# Substitutions in a nanobody designed against NrdH-redoxin

Target, bacterial NrdH-redoxin: MSPPQNVKKPLLSAGNWANQPPAHRVTLLTKDGCHLCEDARAVVTAACRDTGSEFTEVDITTDSALLRDYANYIPVVFVDGAPWDQLRIDEQRLRNMLG

Starting nanobody, numbered sequentially along its chain: QVQLQESGGGLVQAGGSLRLSCAASGSISGLKSVDWDRQAPGKQRELVATINAFGGTNYADSVKGRFTISRDNAKNTVYLQMNSLKPEDTAVYYCNAARISPGGERTDYWGQGTQVTVSS

Modelled complex:
């Protein structure tokens, strides 16, 4: 099976012709109505944009095991599949991790 | 792929203790959760205890105060300390894990199970 033809390219700092993989992949666990999650989303968005990383946001209400395990910990940040931080996400620390 | 292997099951007198181990072939620090389930003959499989990536725990009411789940990331092992065992705790105990990928997709891993038998 061929890979999907409709793959989005990451933002890159340098103008090159070739696709470049993201520097890191961040996973952000959240839910609607979570004010800390709004703050974390802004931090993660800016940090990923500026470091050439990308992120995926996961709504924990869509999975009962995620809700059970993480409802008291959101927002939760995983970097490259590893747990990194929770609740109040410090932008400079994240940039240092991604940069 | 993470592979899980349970150990520590056996026969024990009521009131006794056992410690189950769940050894993983890969790092458990990246797993969103590791669970212990159990299934007694003729009964539905039930969640016993769970531990998340940050060490947060949850327990079934039937074992709360008697069982303790813990993890040792350096040894890639999760434990279930079972104290004050009752005949009703007799079951096959399963270690299960879940990972969330960087892309947000869930992958589940299952162990083979270890028998715990509590005699009166």
């Amino acid at each position: 099976m061929s890979p999907p033809q409709n793959v989005k390219k990451p933002l890159l700092s340098a103008g090159n012709w070739a696709n470049q993989p993201p520097a890191h992949r961040v996973t952000l666990l959240t839910k609607d109505g979570c004010h800390l999650c709004e703050d974390a989303r802004a931090v993660v968005t800016a940090a990923c944009r500026d470091t050439g990383s990308e992120f995926t946001e996961v709504d924990i209400t869509t999975d009962s095991a995620l809700l059970r395990d993480y409802a008291n910990y959101i927002p939760v940040v995983f970097v490259d599949g590893a747990p990194w931080d929770q609740l109040r996400i410090d932008e400079q620390r994240l940039r240092n991790m991604l940069g | 792929q993470v592979q899980l292997q349970e150990s520590g099951g056996g026969l024990v007198q009521a009131g006794g203790s056992l410690r189950l181990s769940c050894a993983a072939s890969g790092s458990i620090s990246g797993l969103k959760s590791v669970d212990w389930d159990r299934q007694a003959p003729g009964k539905q499989r039930e969640l016993v205890a769970t531990i998340n990536a940050f060490g947060g725990t949850n327990y079934a009411d039937s074992v709360k105060g008697r069982f303790t789940i813990s993890r040792d990331n350096a040894k890639n092992t999760v434990y279930l300390q079972m104290n004050s065992l009752k005949p009703e705790d007799t079951a096959v105990y399963y270690c299960n894990a879940a990972r969330i990928s960087p892309g947000g997709e869930r992958t589940d891993y299952w162990g083979q199970g270890t028998q715990v038998t509590v005699s009166s």

All structures and binding outcomes described here were predicted computationally, and none was measured in an assay.

## The binder's CDR loops

The first variant combined Thr50Tyr in the binder's CDR2 with Gly103Tyr in CDR3. Neither original residue had known contacts, since the starting design could not be placed reliably on the target. The predicted binding outlook was negative. The added aromatic rings left the placement uncertain, and the starting design remained the current lead.

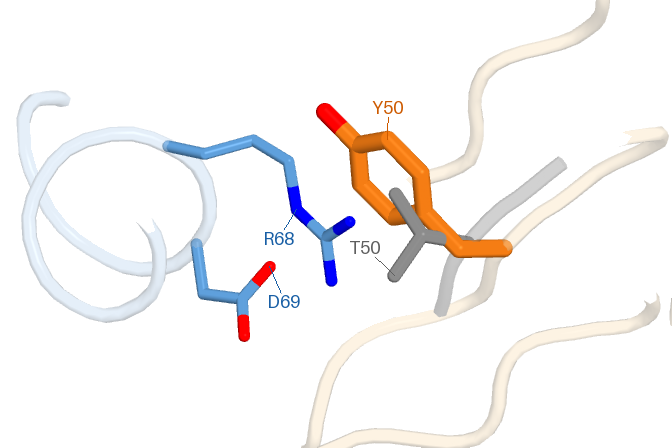
Thr50Tyr near target Arg68 and Asp69, with the old side chain in gray, the new in orange and target residues in blue. These views use one predicted model apiece and draw its polar contacts as dashes; the description keeps to bonds found in a majority of the models.

Ser29Val in CDR1 and Gly56Pro in CDR2 also replaced residues without defined partners. Their computed consequence was weakened binding. Valine and proline both restrict a loop's backbone, but no dependable complex emerged to show whether that mattered.

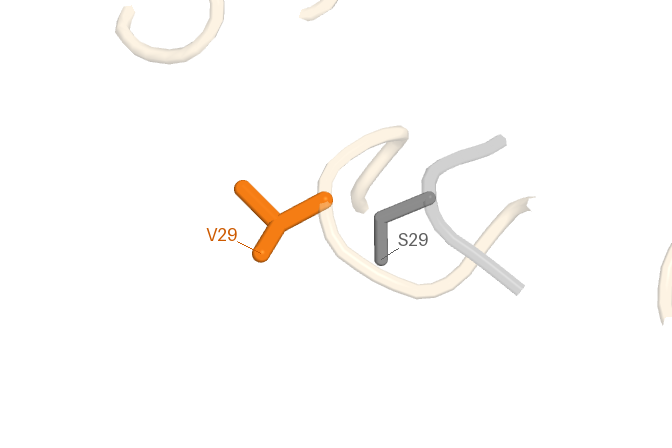
Ser29Val, with no target residue close enough to be drawn.

Phe54Glu exchanged a CDR2 ring, whose contacts were likewise unknown, for an acid. The prediction pointed to a loss in affinity. The binder still had no settled position, leaving the cause open.

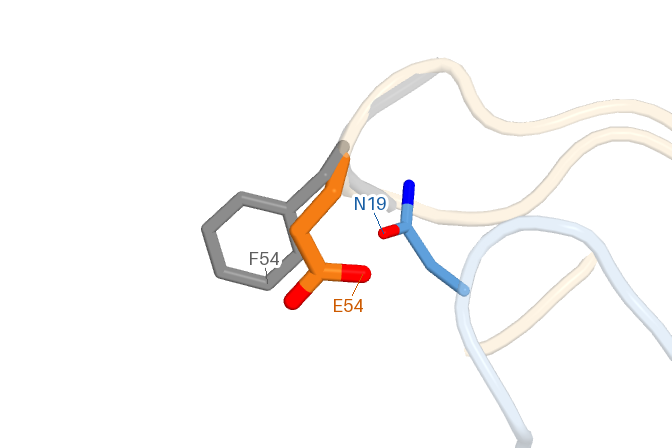
Phe54Glu near target Asn19, with the old binder laid onto the new pose.

Asp35Gln neutralized a CDR1 residue that had no assignable contacts. Bearing this substitution, the binder was predicted to bind far more strongly, and it became the current lead. A defined complex appeared, with Gln35 hydrogen-bonded to Arg68 on a target helix. Glutamine may have suited this site because it could engage the arginine without bringing negative charge near the adjacent Asp69.

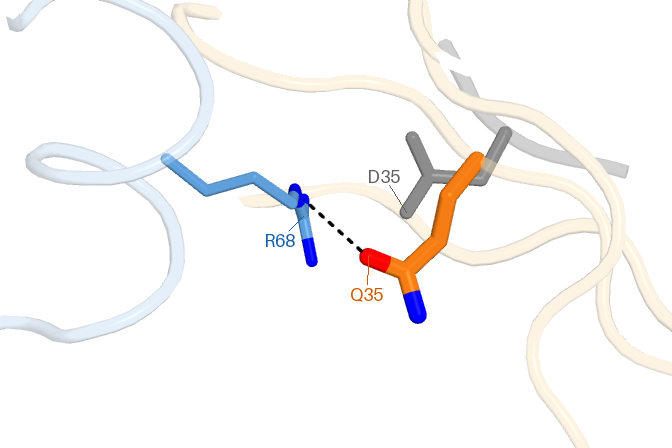
Asp35Gln with target Arg68.

## CDR1 and CDR2 around target Tyr70 and Tyr73

Gly56Phe added a ring where the binder had only grazed Tyr73, in a target loop. In predicted binding, this variant fell far below the current lead. The complex was no longer well defined, possibly because the site could not accommodate a broad, rigid side chain.

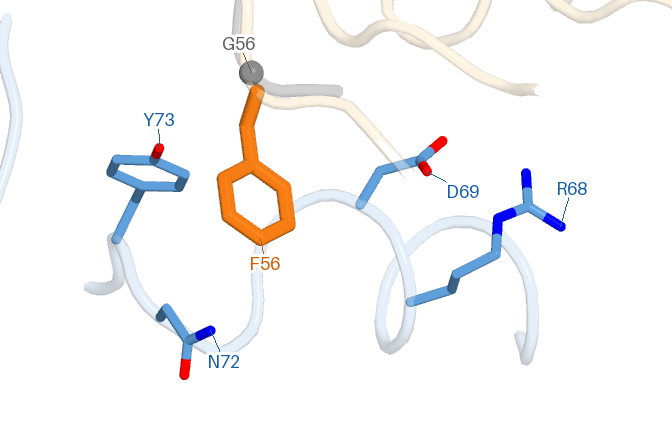
Gly56Phe with target Arg68, Asp69, Asn72 and Tyr73.

Gly30Pro was paired with Ala53Gly. Binder Gly30 had brushed target Gly81, while Ala53 had rested against Phe78 and Pro83 and hydrogen-bonded to Tyr70 through its backbone. The computed binding outlook was strongly negative. No reliable placement survived. Losing the alanine methyl or constraining CDR1 could each have been responsible.

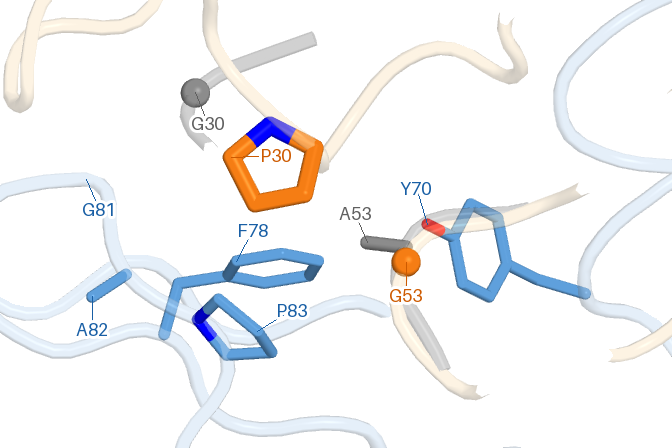
Ala53Gly and Gly30Pro with target Tyr70, Phe78, Gly81, Ala82 and Pro83.

Ser29Trp and Ala53Phe enlarged both the same alanine and a serine that had lightly touched target Gly81, Ala82 and Pro83. The predicted consequence was greatly weakened binding. The pose again became uncertain. A ring at the closely packed position 53 may have crowded the interface, although the tryptophan could also have contributed.

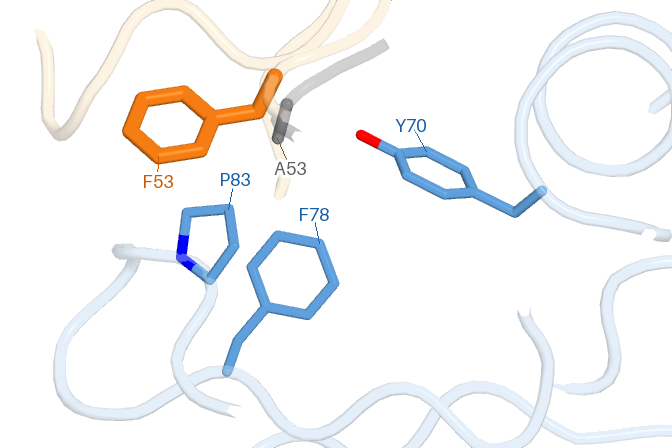
Ala53Phe with target Tyr70, Phe78 and Pro83.

Lys32Ile was combined with Asn52Gly. Binder Lys32 had lain against target Phe78, its backbone hydrogen-bonded to Tyr70, and Asn52 had packed against Tyr70 and bonded to the Asp69 backbone. The model suggested a probable loss in affinity. Ile32 kept the lysine's interactions and added packing with Leu66 and Tyr70, but Gly52 made only glancing contact with Tyr70, and neighboring contacts rearranged. Emptying position 52 plausibly cost more than the isoleucine supplied.

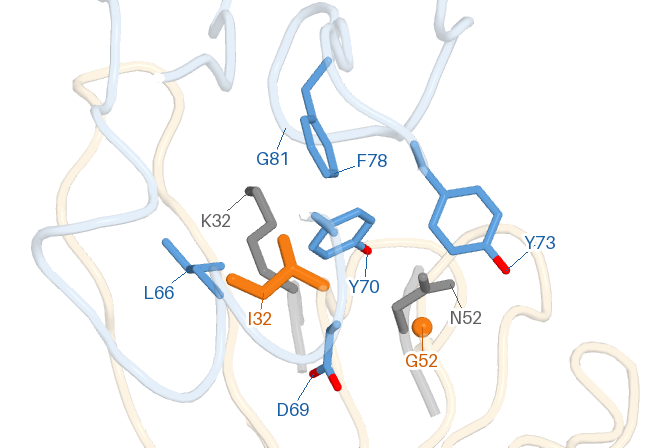
Lys32Ile and Asn52Gly with target Leu66, Asp69, Tyr70, Tyr73 and Phe78.

Ser33Tyr and Gln35Leu replaced the CDR1 residues that had hydrogen-bonded to target Asp69 and Arg68, respectively. With these substitutions, the binder was expected to bind far less strongly. It could no longer be positioned with confidence. This charged stretch of helix probably suited small or polar partners better than a bulky ring and a hydrocarbon side chain.

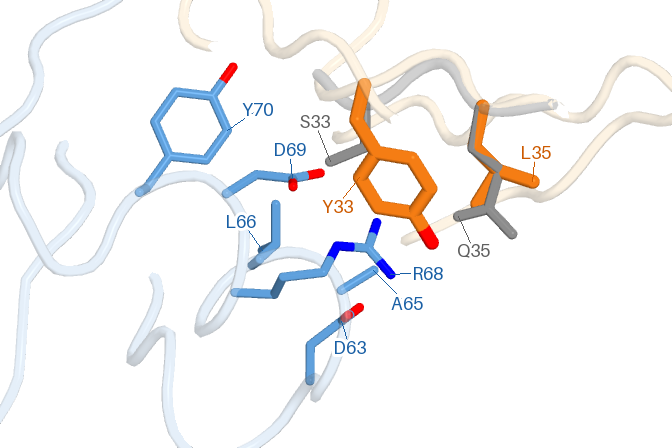
Ser33Tyr and Gln35Leu near target Arg68 and Asp69, with the variant laid onto the earlier design's pose.

Asn52Leu and Gly56Gln altered the asparagine beside target Asp69 and Tyr70 and the glycine at the edge of Tyr73. The pair far outperformed the current lead in predicted binding and was carried forward. Leu52 packed against Asp69, Tyr70 and Tyr73, while Gln56 lay along Tyr73 and hydrogen-bonded to Gln86. Binder Ser33 and Thr50 lost their hydrogen bonds to Asp69, and Lys32 formed a salt bridge with it. Better coverage of the tyrosines was a likely source of the gain, with the flexible glutamine apparently fitting where phenylalanine had not.

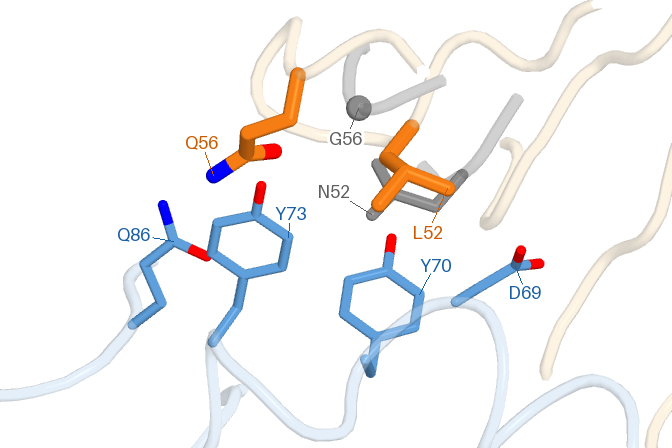
Asn52Leu and Gly56Gln with target Asp69, Tyr70, Tyr73 and Gln86.

## The target's helix and neighboring strands

Ala98Ile enlarged a CDR3 residue that had made no persistent contact with the target. The predicted outlook for binding was very unfavorable. The complex lost its definition, which the contacts did not explain. A branched side chain at the base of CDR3 may have disturbed the loop's shape.

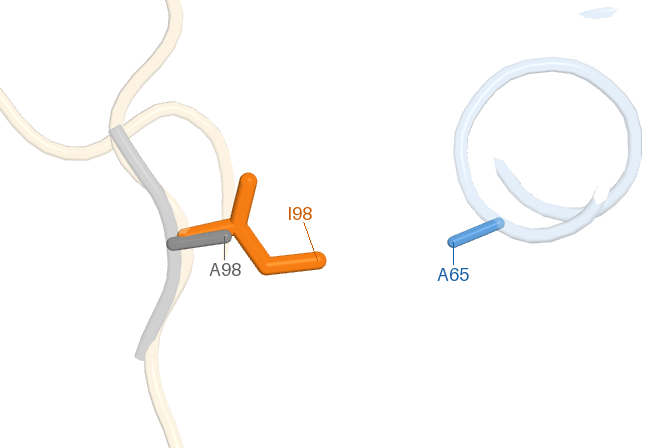
Ala98Ile near target Ala65, with the variant laid onto the earlier design's pose.

Lys32Ala shortened a binder residue that by then packed against target Leu66 and Tyr70, paired with Asp69, and kept its backbone bond to Tyr70. The modelled consequence was strengthened binding, and this variant became the current lead. Ala32 retained the backbone bond and touched Phe78. The salt bridge was evidently dispensable, perhaps because holding a flexible, charged side chain in this largely hydrophobic patch cost more than it returned.

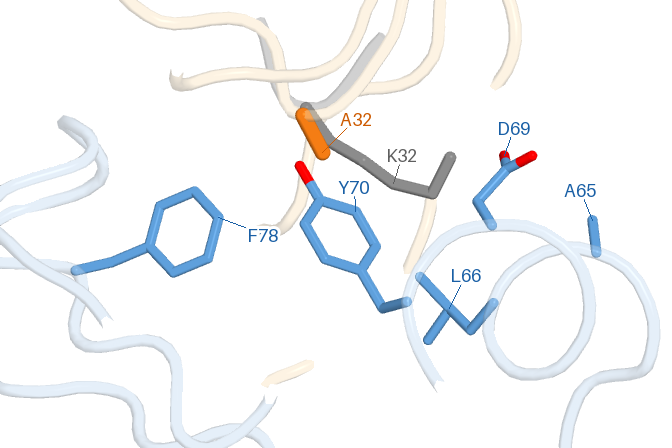
Lys32Ala with target Ala65, Leu66, Asp69, Tyr70 and Phe78.

Ser29Phe replaced a CDR1 serine that had just reached target Pro83. Predicted affinity showed no real difference, and the serine was kept. Phe29 packed against Ala82 and Pro83, and binder Ala53 regained contact with Phe78, but extra packing at this margin of the interface seemed to be worth little.

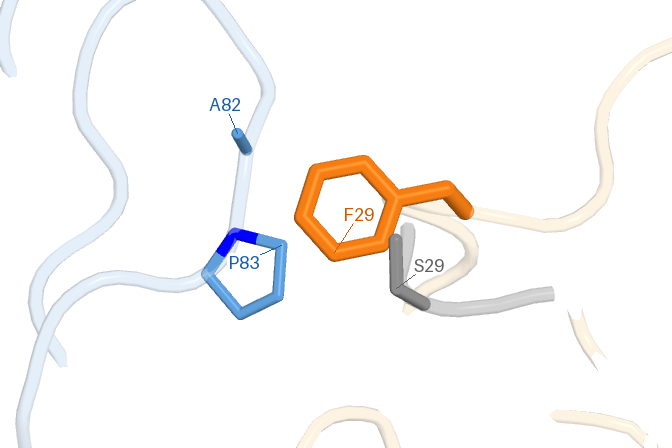
Ser29Phe with target Ala82 and Pro83.

Phe54Glu was tried again, now with the binder's ring lying across the target strand at Pro83, Trp84, Asp85 and Gln86. Carrying the glutamate, the binder was computed to bind much less strongly. Glu54 touched only Gln86, and Ala53 lost its backbone bond to Tyr70. A new salt bridge from binder Arg106 to Asp69, close to the like-charged Arg68, did not compensate. The acid probably failed to replace the ring's broad packing surface.

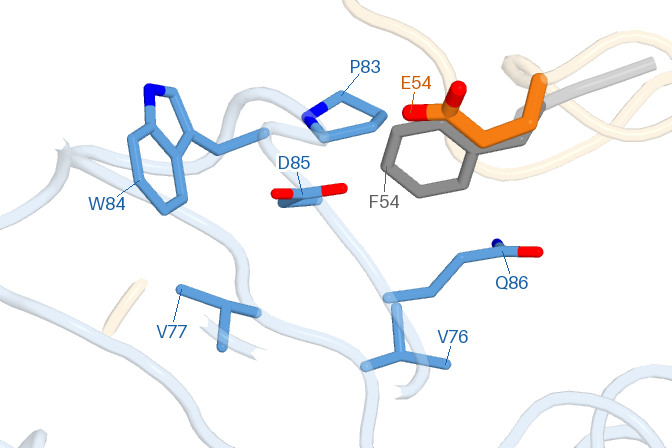
Phe54Glu with target Pro83, Trp84, Asp85 and Gln86.

Ile100Asn put an amide in place of the CDR3 side chain that had packed against target Leu66 and Phe78. Against the current lead, the variant performed far worse in the binding prediction. The binder shifted, and Asn100 hydrogen-bonded to Asp69, Tyr70 and the Ala65 backbone. Meanwhile, binder Ala32 lost its bond to Tyr70, and both Gln35 and framework Leu47 left Arg68. The isoleucine had apparently served as a hydrophobic anchor that new polar contacts could not replace.

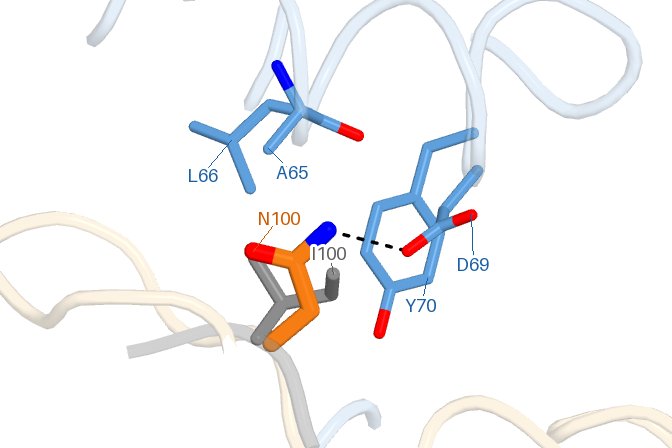
Ile100Asn with target Ala65, Leu66, Asp69 and Tyr70, with the old binder laid onto the new pose.

## CDR1 and CDR2 from target Arg68 to Pro83

Gly30Ile and Leu31Phe changed adjacent CDR1 residues that had both skimmed target Pro83, with Gly30 also near Gly81. The computed binding outlook was positive, and the pair entered the current lead. Ile30 and Phe31 made the same faint contacts as before, so the interface offered no explanation. One or both may have steadied the loop.

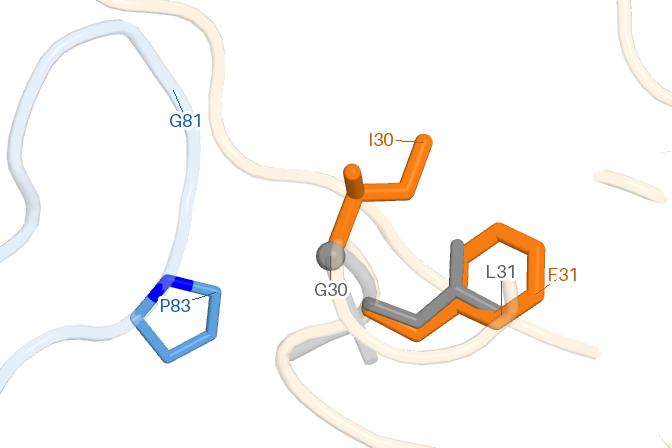
Gly30Ile and Leu31Phe with target Gly81 and Pro83.

Ala32Leu was paired with the reversion Gln35Asp. Binder Ala32 had touched target Phe78 and bonded to Tyr70 through its backbone, and Gln35 had hydrogen-bonded to Arg68. The predicted consequence was essentially preserved binding, and the current lead was retained. Leu32 added packing with Leu66 and Tyr70, while binder Ile100 traded Leu66 for Val58. Asp35 formed a salt bridge with Arg68 but lay close to Asp69. Gains and penalties may have cancelled, and aspartate was evidently tolerable in this more developed interface.

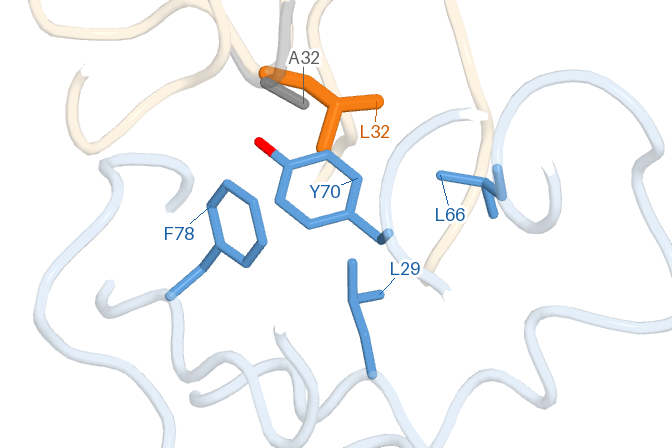
Ala32Leu with target Leu29, Leu66, Tyr70 and Phe78.

Leu52Asn reverted the CDR2 residue that had packed against target Asp69, Tyr70 and Tyr73. The calculation indicated a loss in affinity. Asn52 bonded to the Asp69 backbone and touched Tyr70 but not Tyr73. Binder Ser33 and Thr50 recovered their bonds to Asp69, whereas Ala32 and Ile100 left Phe78 and Ser101 lost its backbone bond to Thr27. This single substitution showed that leucine itself contributed, probably because nonpolar packing was worth more here than the polar network.

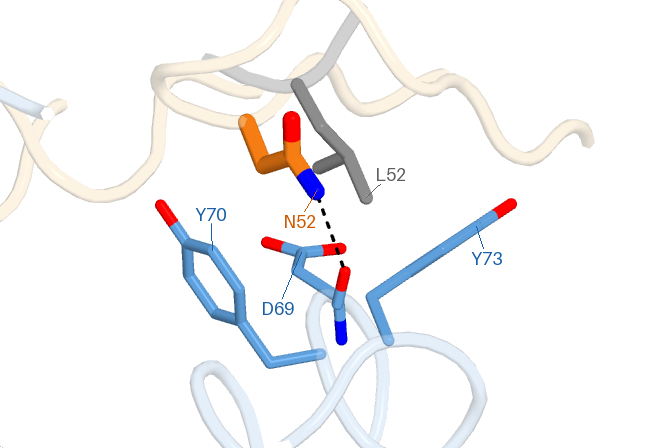
Leu52Asn with target Asp69, Tyr70 and Tyr73.

## The interface as a whole

The best design carried Gly30Ile, Leu31Phe, Lys32Ala, Asp35Gln, Asn52Leu and Gly56Gln. It had a confidently modelled interface and was predicted to bind far better than the starting nanobody.

Final sequence: QVQLQESGGGLVQAGGSLRLSCAASGSISIFASVQWDRQAPGKQRELVATILAFGQTNYADSVKGRFTISRDNAKNTVYLQMNSLKPEDTAVYYCNAARISPGGERTDYWGQGTQVTVSS

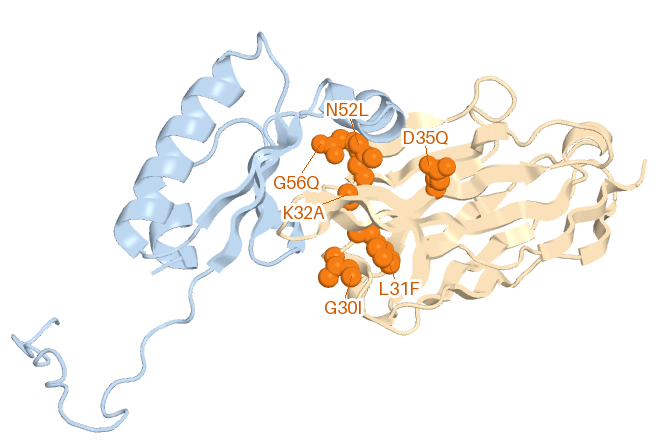
The final complex, with the target in pale blue, the binder in pale orange and side chains that differ from the start as orange spheres.

The predictions favored hydrophobic cover for the target's helix and adjoining strands: binder Ile100 on Leu66 and Phe78, Leu52 against Tyr70 and Tyr73, and Phe54 across Pro83 to Gln86. Alanine suited binder positions 32 and 53, whose backbones hydrogen-bonded to target Tyr70, although leucine at 32 was tolerated alongside Asp35. Neutral polar side chains served at the edges, with binder Gln35 meeting Arg68 and Gln56 meeting Gln86. Binder Leu47 also packed against Arg68, and the backbone of Ser101 and Pro102 bonded to target Thr27.

The predictions disfavored the polar replacements tried at binder positions 52, 54 and 100, even when they brought new hydrogen bonds or salt bridges. They also argued against lysine at 32, phenylalanine at 56 and isoleucine at 98 and, from paired substitutions only, against resizing Ala53 or placing bulky, hydrophobic residues opposite target Arg68 and Asp69.